Q: What surface of the target does this binder cover?

A: It covers a strand and neighbouring loops, rich in isoleucine, proline and acidic residues, on Gly d 2.01, a group 2 allergen of the mite Glycyphagus domesticus. Every structure and binding outcome here is computed, not measured.

Q: The target sequence is GKMNFTDCGHNEIKELSVSNCTGNYCVIHRGKPLTLDAKFDANQDTASVGLVLTAIIDGDIAIDIPGLETNACKLMKCPIRKGEHQELIYNIGEIPDATPEIKAKVKAQLIGEHGVLACGWVDGEVQE

The starting antibody Fv is VH: EVTLKESGPALVKPTQTLTLTCTFSGFSGSISKAGVGWIRQPPGKALEWLANIGPDDEKFYNPSLKNRLTISKDTSKNQVVLTMTNMDPVDTATYYCARIFRNISFVWGQGTMVTVSS VL: DIQMTQSPSSLSASVGDRVTITCLASEDIGNLLAWYQQKPGKAPKLLIYAVLFRLSGVPSRFSGSGSGTDYTLTISSLQPEDFATYYCQQGDKYPTTFGGGTKVEIK

Predicted starting complex, target first:
């Protein structure tokens, strides 16, 4: 469902949805599929778009989330033009069984040829 | 960016007590909520865990060094102190402090070499 | 205490090679396994937390796998800056313990 995400860009993201989550805090269960849906307005012309998902744990420790697609053009339409309304849909699948039960701030960034295209984060945790 | 720096004597005589201080820089919150650990490495040898101090001052010690170790936080100075009694030449090592989470060392200090000899 | 056995203790490899390092725990450690890189005269640097989770800034050529008692660090295409000693550590039980290390040298 829709998330009350925190913007870390310049309000490019208009709507962020995470499967089986809603509101300010997302509880993710191992073994359940995870889908990310981001709707945003493009702030630049770019032929390439990178996706970076970072978990920030214990307030200051940043780790990369493994096994993710980093070429966002496989998950959205590229090239993009400044001012276009865009949508990225990423079916991440099930999170690994090795994933610890942990609280984190998860930051999602889309990066174009001219810098950060969109940025948002959500507080959450992993449970079994 | 969080950084850690160890300070203490480079040379200690056998039977003396070693006191090492770990000083945090760049930490945006209070170190009272941060986990800190101490690890040592004798020259050319593997790493050995010594002690952890967690959030809310919970303390854990390597039982092989039973009763020789004391760890504490001084939150007013952003410091963690390790005391190790009855030093012996086999304790000669580089001593590291680290920012820990769930016993894993995420950020390490540069280390300080401590030599134990007469 | 949980014994962590790393193998091999040393290896020689060329730039571009795929390198694997294994770590065997004497009992199940619940995937609370970390990998560190250490260069001569330097402090260790955490590469991978909880088997799979690379610290931000660690190159994607480093990856981990395994479960239970058997764990592997893989370097998919060895670079000149990757020649170092690598350690595993279990964080599951006290005392937390390290492997003996694997030295990766240039061939």
């Amino acid at each position: 469902g829709k998330m009350n995400f925190t913007d870390c860009g310049h309000n490019e993201i208009k709507e962020l949805s995470v499967s089986n989550c809603t509101g300010n805090y997302c509880v993710i269960h191992r073994g359940k599929p995870l889908t990310l849906d981001a709707k945003f307005d493009a702030n630049q012309d770019t032929a390439s778009v990178g996706l970076v998902l970072t978990a920030i744990i214990d307030g200051d420790i940043a780790i990369d989330i493994p096994g993710l697609e980093t070429n966002a053009c496989k998950l959205m339409k590229c090239p993009i033009r400044k001012g276009e309304h865009q949508e990225l849909i990423y079916n991440i699948g099930e999170i690994p069984d090795a994933t610890p039960e942990i609280k984190a701030k998860v930051k999602a960034q889309l990066i174009g040829e001219h810098g950060v295209l969109a940025c948002g984060w959500v507080d959450g945790e992993v449970q079994e | 960016e969080v950084t850690l720096k160890e300070s203490g004597p480079a040379l200690v005589k056998p039977t003396q007590t070693l006191t090492l201080t770990c000083t945090f820089s760049g930490f945006s919150g209070s170190i009272s909520k941060a986990g800190v650990g101490w690890i040592r490495q004798p020259p050319g040898k593997a790493l050995e865990w010594l002690a952890n101090i967690g959030p809310d001052d919970e303390k854990f010690y390597n039982p092989s060094l039973k009763n020789r170790l004391t760890i504490s936080k001084d939150t007013s100075k952003n410091q963690v102190v390790l005391t190790m009694t009855n030093m012996d030449p086999v304790d000669t090592a580089t001593y590291y402090c680290a920012r820990i989470f769930r016993n894993i060392s995420f950020v390490w200090g540069q280390g300080t070499m401590v030599t134990v000899s007469s | 205490d949980i014994q962590m056995t790393q193998s091999p203790s040393s290896l020689s490899a060329s730039v571009g090679d795929r390198v694997t390092i294994t770590c065997l725990a004497s009992e199940d450690i619940g995937n609370l396994l970390a990998w560190y890189q250490q260069k001569p005269g330097k402090a260790p640097k955490l590469l991978i937390y909880a088997v799979l989770f690379r610290l931000s800034g660690v190159p994607s050529r480093f990856s981990g796998s395994g479960s239970g008692t058997d764990y592997t660090l893989t370097i998919s295409s060895l670079q000149p800056e990757d020649f170092a000693t690598y350690y595993c550590q279990q964080g599951d039980k006290y005392p937390t313990t390290f492997g003996g290390g694997t030295k990766v040298e240039i061939k």

How are the residues labelled?

A: H: and L: mark the binder's heavy and light chains, and target residues have no prefix. Numbering is sequential along each chain. Each variant is made from the parent, the best design so far.

Q: What does L:A50L do in CDR-L2?

A: It ranks worse than the parent. Leucine rests against Pro100 just as alanine does, but nearby L:Leu52 loses Pro96 and Ala98. The extra bulk may disturb the fit against this target loop.

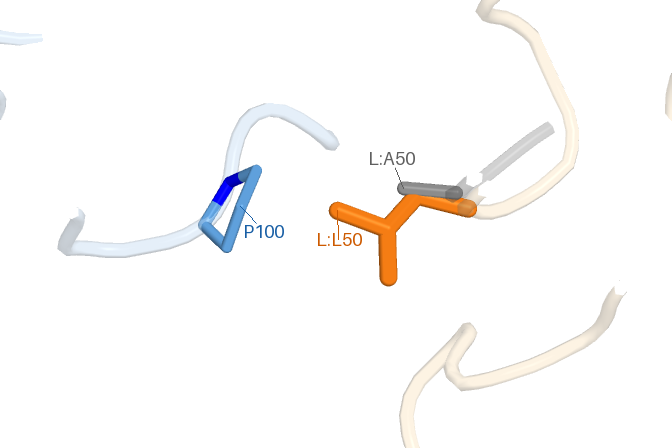
L:A50L beside Pro100, with the old side chain in gray, the new one in orange and the target in blue. Throughout, dashed lines are the polar contacts of just the one model drawn; only those that persist from model to model count as bonds in the text.

Q: And L:S56G, further along that CDR?

A: Predicted binding is about the same, so the parent stays. Serine hydrogen-bonds with Asp64 and the backbone of Ala62, whereas glycine only grazes Asp64. New packing elsewhere, including H:Phe106 against Ile63, may offset the loss.

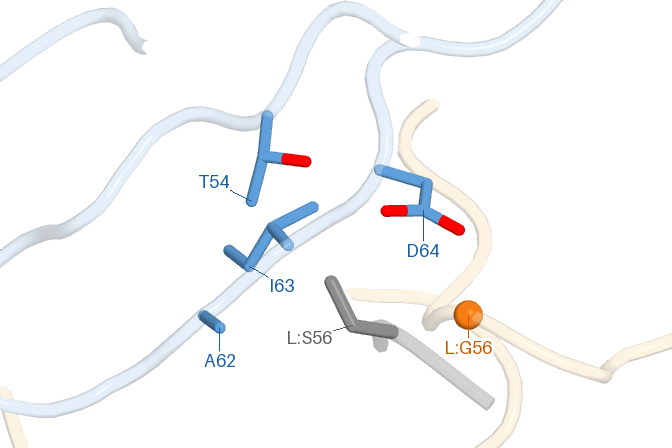
L:S56G with Ala62, Ile63 and Asp64.

Q: What about L:N31Y in CDR-L1?

A: This variant is a better predicted binder and becomes the parent. Asparagine hardly reaches Ala98, while tyrosine lies against both Asp97 and Ala98, and L:Tyr49 gains contact with Pro100. The broad ring probably spans a gap that the shorter side chain leaves open.

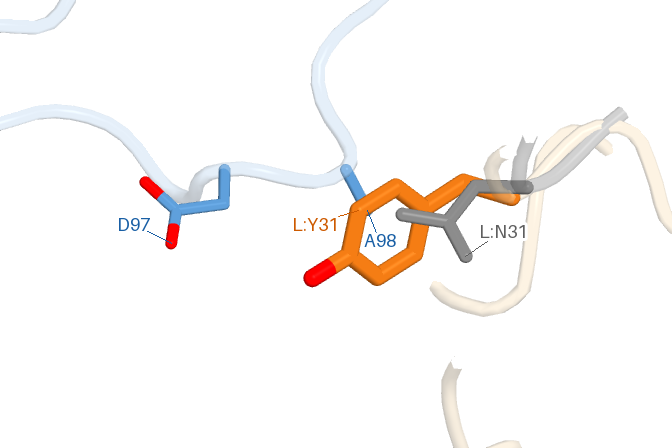
L:N31Y beside Asp97 and Ala98.

Q: How does H:F101L fare in CDR-H3?

A: The modelled interaction gets weaker. Phenylalanine touches Ile57, Asp58 and Ile102, whereas leucine touches Ile57 and Ile61. The salt bridge from H:Arg99 to Asp58 and the hydrogen bond from H:Arg102 to Glu101 also disappear, so the cost may come partly through these neighbours.

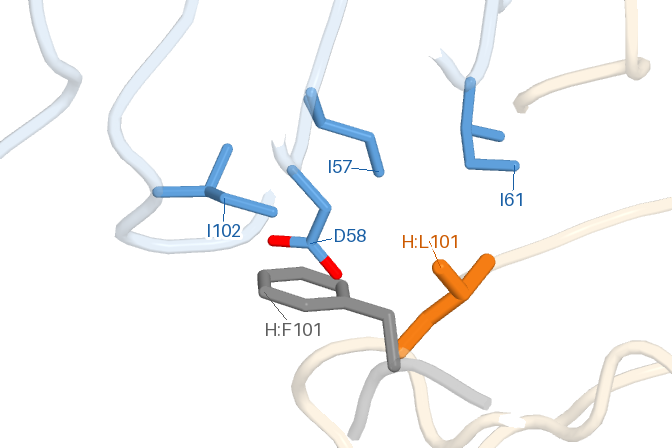
H:F101L among Ile57, Asp58, Ile61 and Ile102.

Q: What happens with L:S56H?

A: Predicted binding is stronger, and the substitution joins L:N31Y in the parent. Like serine, histidine sits against Ala62, pairs with its backbone and hydrogen-bonds to Asp64. No new contact explains the gain, though the ring may cover more surface while remaining a polar partner for the aspartate.

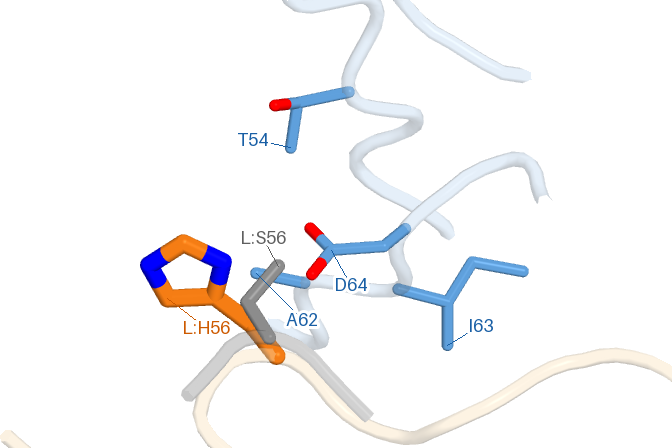
L:S56H with Ala62, Ile63 and Asp64.

Q: And L:R54M, in the same CDR?

A: It is predicted to weaken binding. The backbone hydrogen bond to Asp64 survives, so the contacts give no clear cause. One possibility is that arginine's positive charge suits this acidic surface even without a salt bridge.

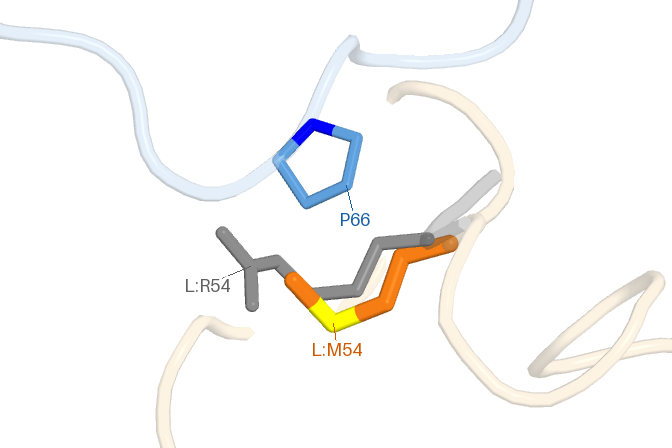
L:R54M near Pro66.

Q: What does L:L52P do?

A: It ranks far worse. Leucine nestles against Pro96 and Ala98, but proline only brushes Pro66 and Ala98. L:Tyr31 also loses Asp97, and L:Tyr49 and L:Ala50 lose Pro100. Proline's short reach and constrained backbone plausibly unsettle the whole patch.

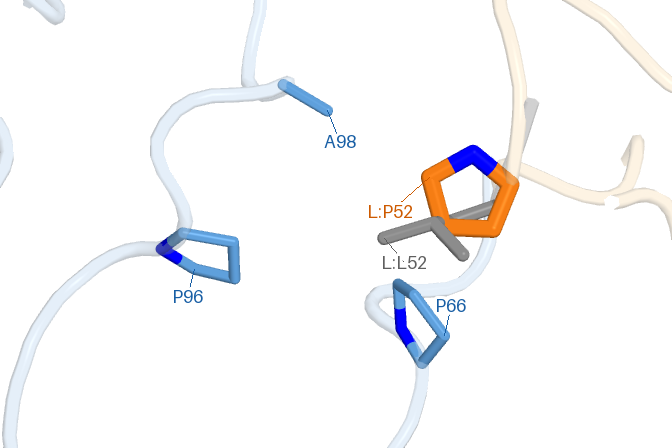
L:L52P with Pro66, Pro96 and Ala98.

Q: How about the framework substitution L:Y49V?

A: That variant is a poorer predicted binder. Tyrosine reaches Pro100, while valine makes no lasting contact with the target. L:Ala50 and L:Phe53 come away from Pro100 too, suggesting that the tyrosine helps organize the side chains around that proline.

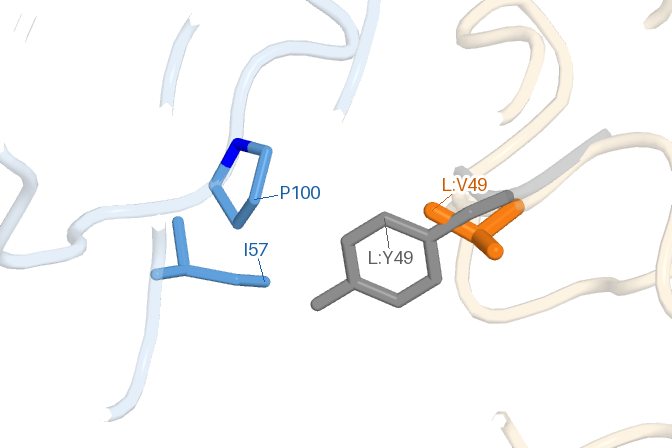
L:Y49V near Ile57 and Pro100.

Q: What is the result of L:R54Y?

A: Predicted binding is much weaker. The backbone bond to Asp64 remains, but L:Tyr31, L:Tyr49 and L:Leu52 lose Asp97, Pro100 and Pro96, respectively. Beyond removing a charge, the substitution may shift how the light chain sits.

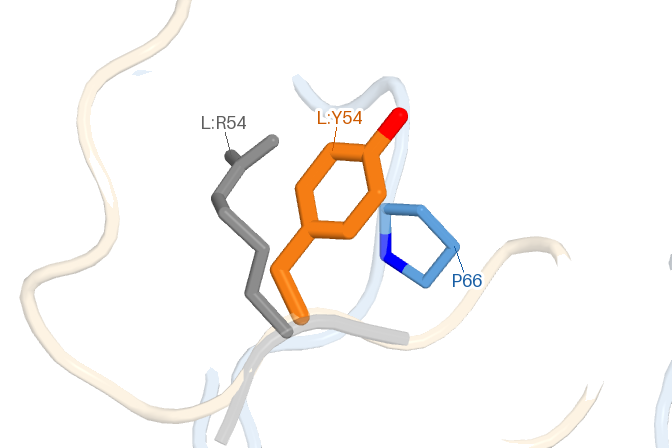
L:R54Y near Pro66.

Q: And H:G29R in CDR-H1?

A: It ranks slightly better and is carried forward with L:N31Y and L:S56H. Glycine has no stable contact, whereas arginine hydrogen-bonds to the backbone of Asp58. Its length and positive charge probably suit this acidic loop.

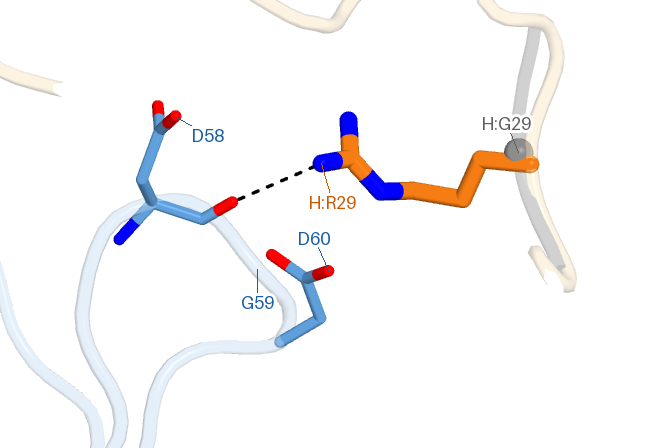
H:G29R beside Asp58, Gly59 and Asp60.

Q: What does H:F101L do on this new parent?

A: This time the ranking is essentially unchanged, and phenylalanine stays. Leucine keeps Ile57 but gives up Asp58 and Ile102, and H:Arg102 again loses its hydrogen bond. Here, however, H:Arg99 keeps its salt bridge to Asp58 and H:Arg29 forms one too, which may cushion the change.

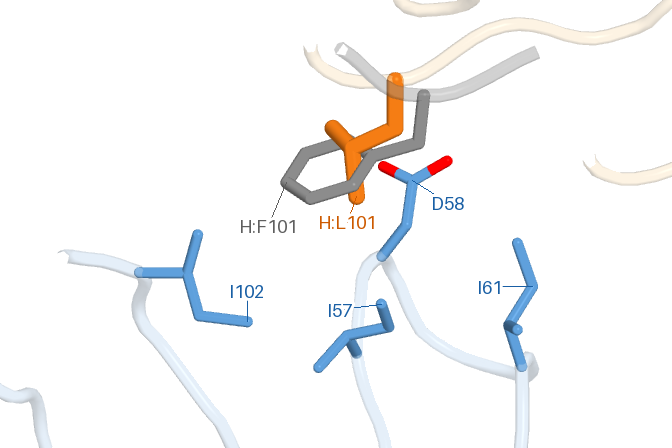
H:F101L with Ile57, Asp58, Ile61 and Ile102.

Q: And L:R54Y on the same parent?

A: Again it is a far poorer predicted binder. Tyrosine keeps the Asp64 backbone bond and now leans on Pro66, but L:Tyr31 loses Asp97, L:Tyr49 loses Pro100 and H:Phe101 loses Ile102. These wider losses appear to outweigh the local gain.

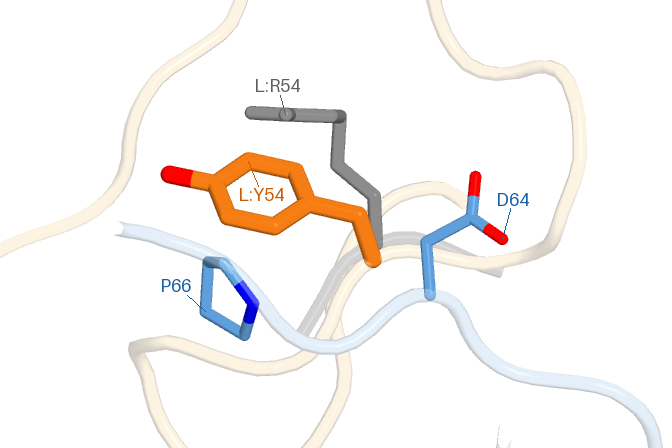
L:R54Y with Asp64 and Pro66.

Q: How does L:Y31V compare?

A: It ranks worse. Valine still meets Ala98 but not Asp97, and both L:Tyr49 and L:Phe53 lose Pro100. A small branched side chain seems unable to stand in for the ring.

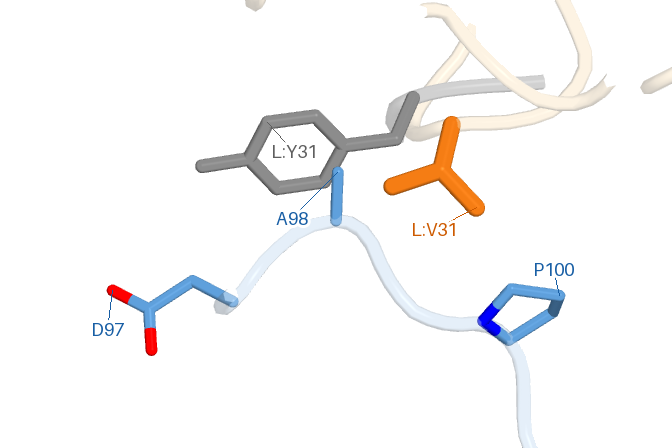
L:Y31V with Asp97, Ala98 and Pro100.

Q: What about H:F106W in CDR-H3?

A: The modelled interaction gets weaker. Tryptophan retains Ile57 and Ile61 and adds Ile63, yet H:Phe27 parts from Asp60 and H:Arg99 from Ile61. The larger ring may win its extra contact at its neighbours' expense.

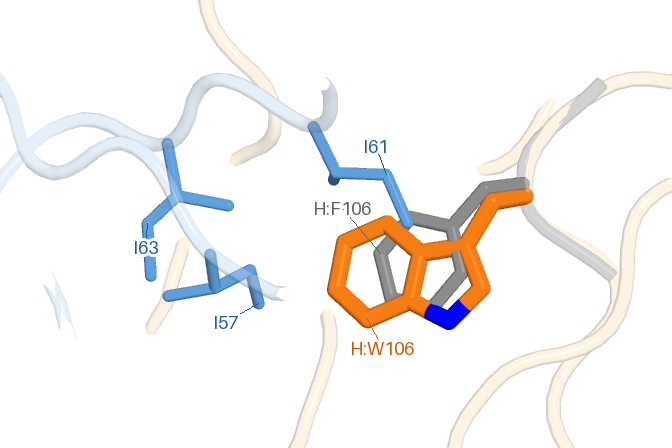
H:F106W among Ile57, Ile61 and Ile63.

Q: And H:R102F, in the same loop?

A: This substitution is predicted to weaken binding. It trades arginine's hydrogen bond to the Glu101 backbone for packing against Ile102. Beside a glutamate, a positively charged hydrogen-bond donor is probably worth more than added nonpolar surface.

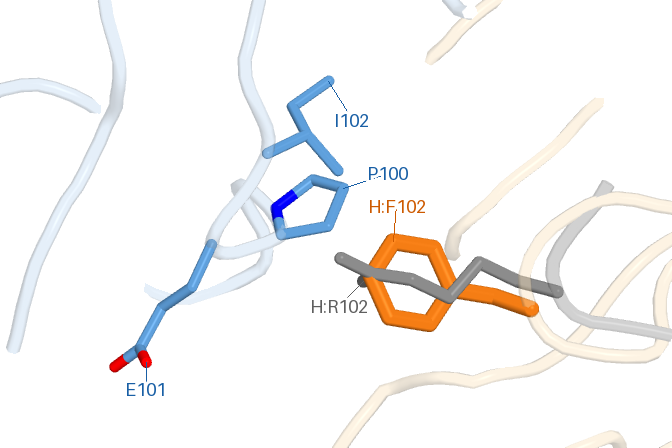
H:R102F with Pro100, Glu101 and Ile102.

Q: What comes of L:H56M?

A: Predicted binding is weaker. Methionine lies against Thr54 and Ala62 but lacks the hydrogen bonds to Ala62 and Asp64, and L:Phe53 loses Ile63. Since replacing serine with glycine drops those bonds at no clear cost, histidine's advantage probably involves its shape as well as its polarity.

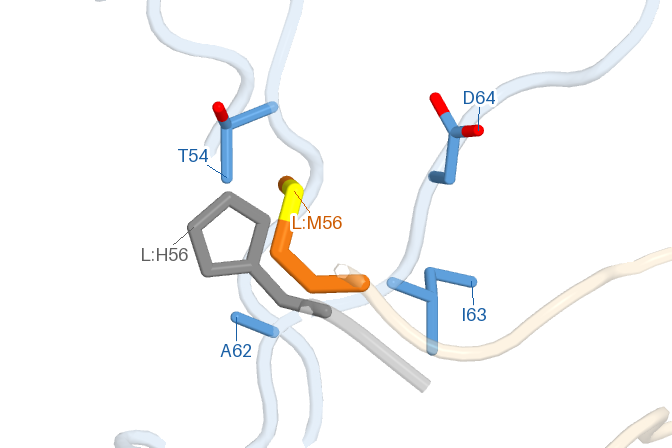
L:H56M with Thr54, Ala62, Ile63 and Asp64.

Q: How does L:Y31M fare?

A: It ranks worse than the parent. Methionine misses Asp97 and only skims Ala98, while L:Tyr49 and L:Ala50 lose Pro100. Taken with asparagine and valine, this suggests that the site favors a flat, rigid ring over a shorter or more flexible side chain.

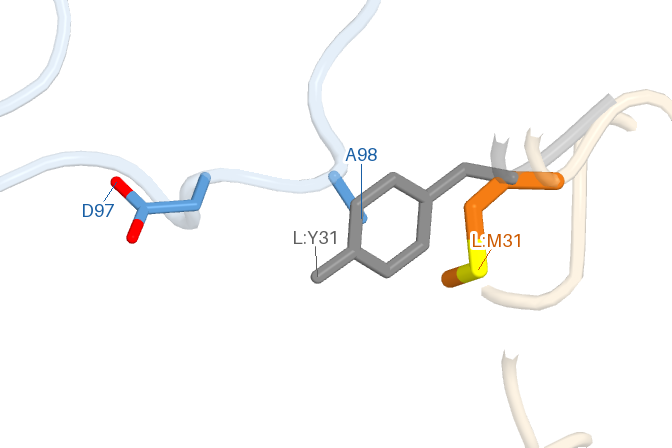
L:Y31M beside Asp97 and Ala98.

Q: Which design is best overall?

A: The one carrying L:N31Y, L:S56H and H:G29R. It ranks far better than the start, and its interface is predicted with confidence. Its sequence is VH: EVTLKESGPALVKPTQTLTLTCTFSGFSRSISKAGVGWIRQPPGKALEWLANIGPDDEKFYNPSLKNRLTISKDTSKNQVVLTMTNMDPVDTATYYCARIFRNISFVWGQGTMVTVSS VL: DIQMTQSPSSLSASVGDRVTITCLASEDIGYLLAWYQQKPGKAPKLLIYAVLFRLHGVPSRFSGSGSGTDYTLTISSLQPEDFATYYCQQGDKYPTTFGGGTKVEIK

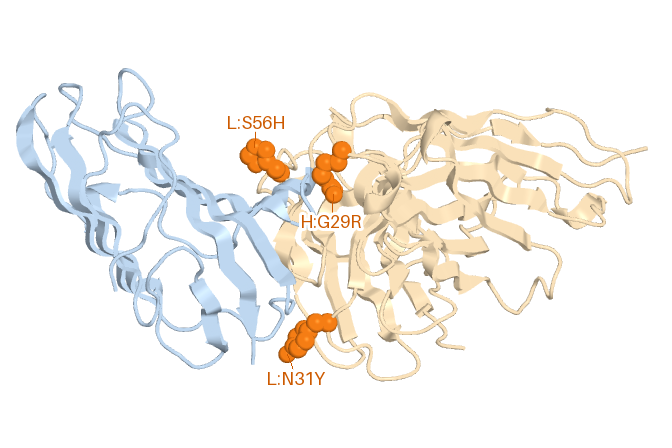
The whole final complex, with the target pale blue, the binder pale orange and the side chains that differ from the start as orange spheres.

Q: What does this target want from a binder?

A: Along the loop from Pro96 to Pro100, the predictions favor close packing, with tyrosine rings at L:31 and L:49, a small alanine at L:50 and leucine at L:52. L:Phe53 bridges this loop and Ile63, though no variant tests it. Along the strand from Ala62 to Asp64, they favor backbone pairing, with arginine at L:54 and histidine's polar ring at L:56.

On the heavy chain, they favor arginines at H:29 and H:102, near Asp58 and Glu101, alongside the unvaried H:Arg99, which forms salt bridges with Asp58 and Asp60. Phenylalanines at H:101 and H:106 cover the isoleucines, although leucine at H:101 is tolerated once H:Arg29 is present.

The predictions disfavor extra bulk at L:50 or H:106, proline at L:52, methionine at L:56, losing the ring at L:31 or L:49, and exchanging arginine for a large uncharged residue at L:54 or H:102. Tyrosine at L:54 ranks especially poorly, even when it adds a contact of its own.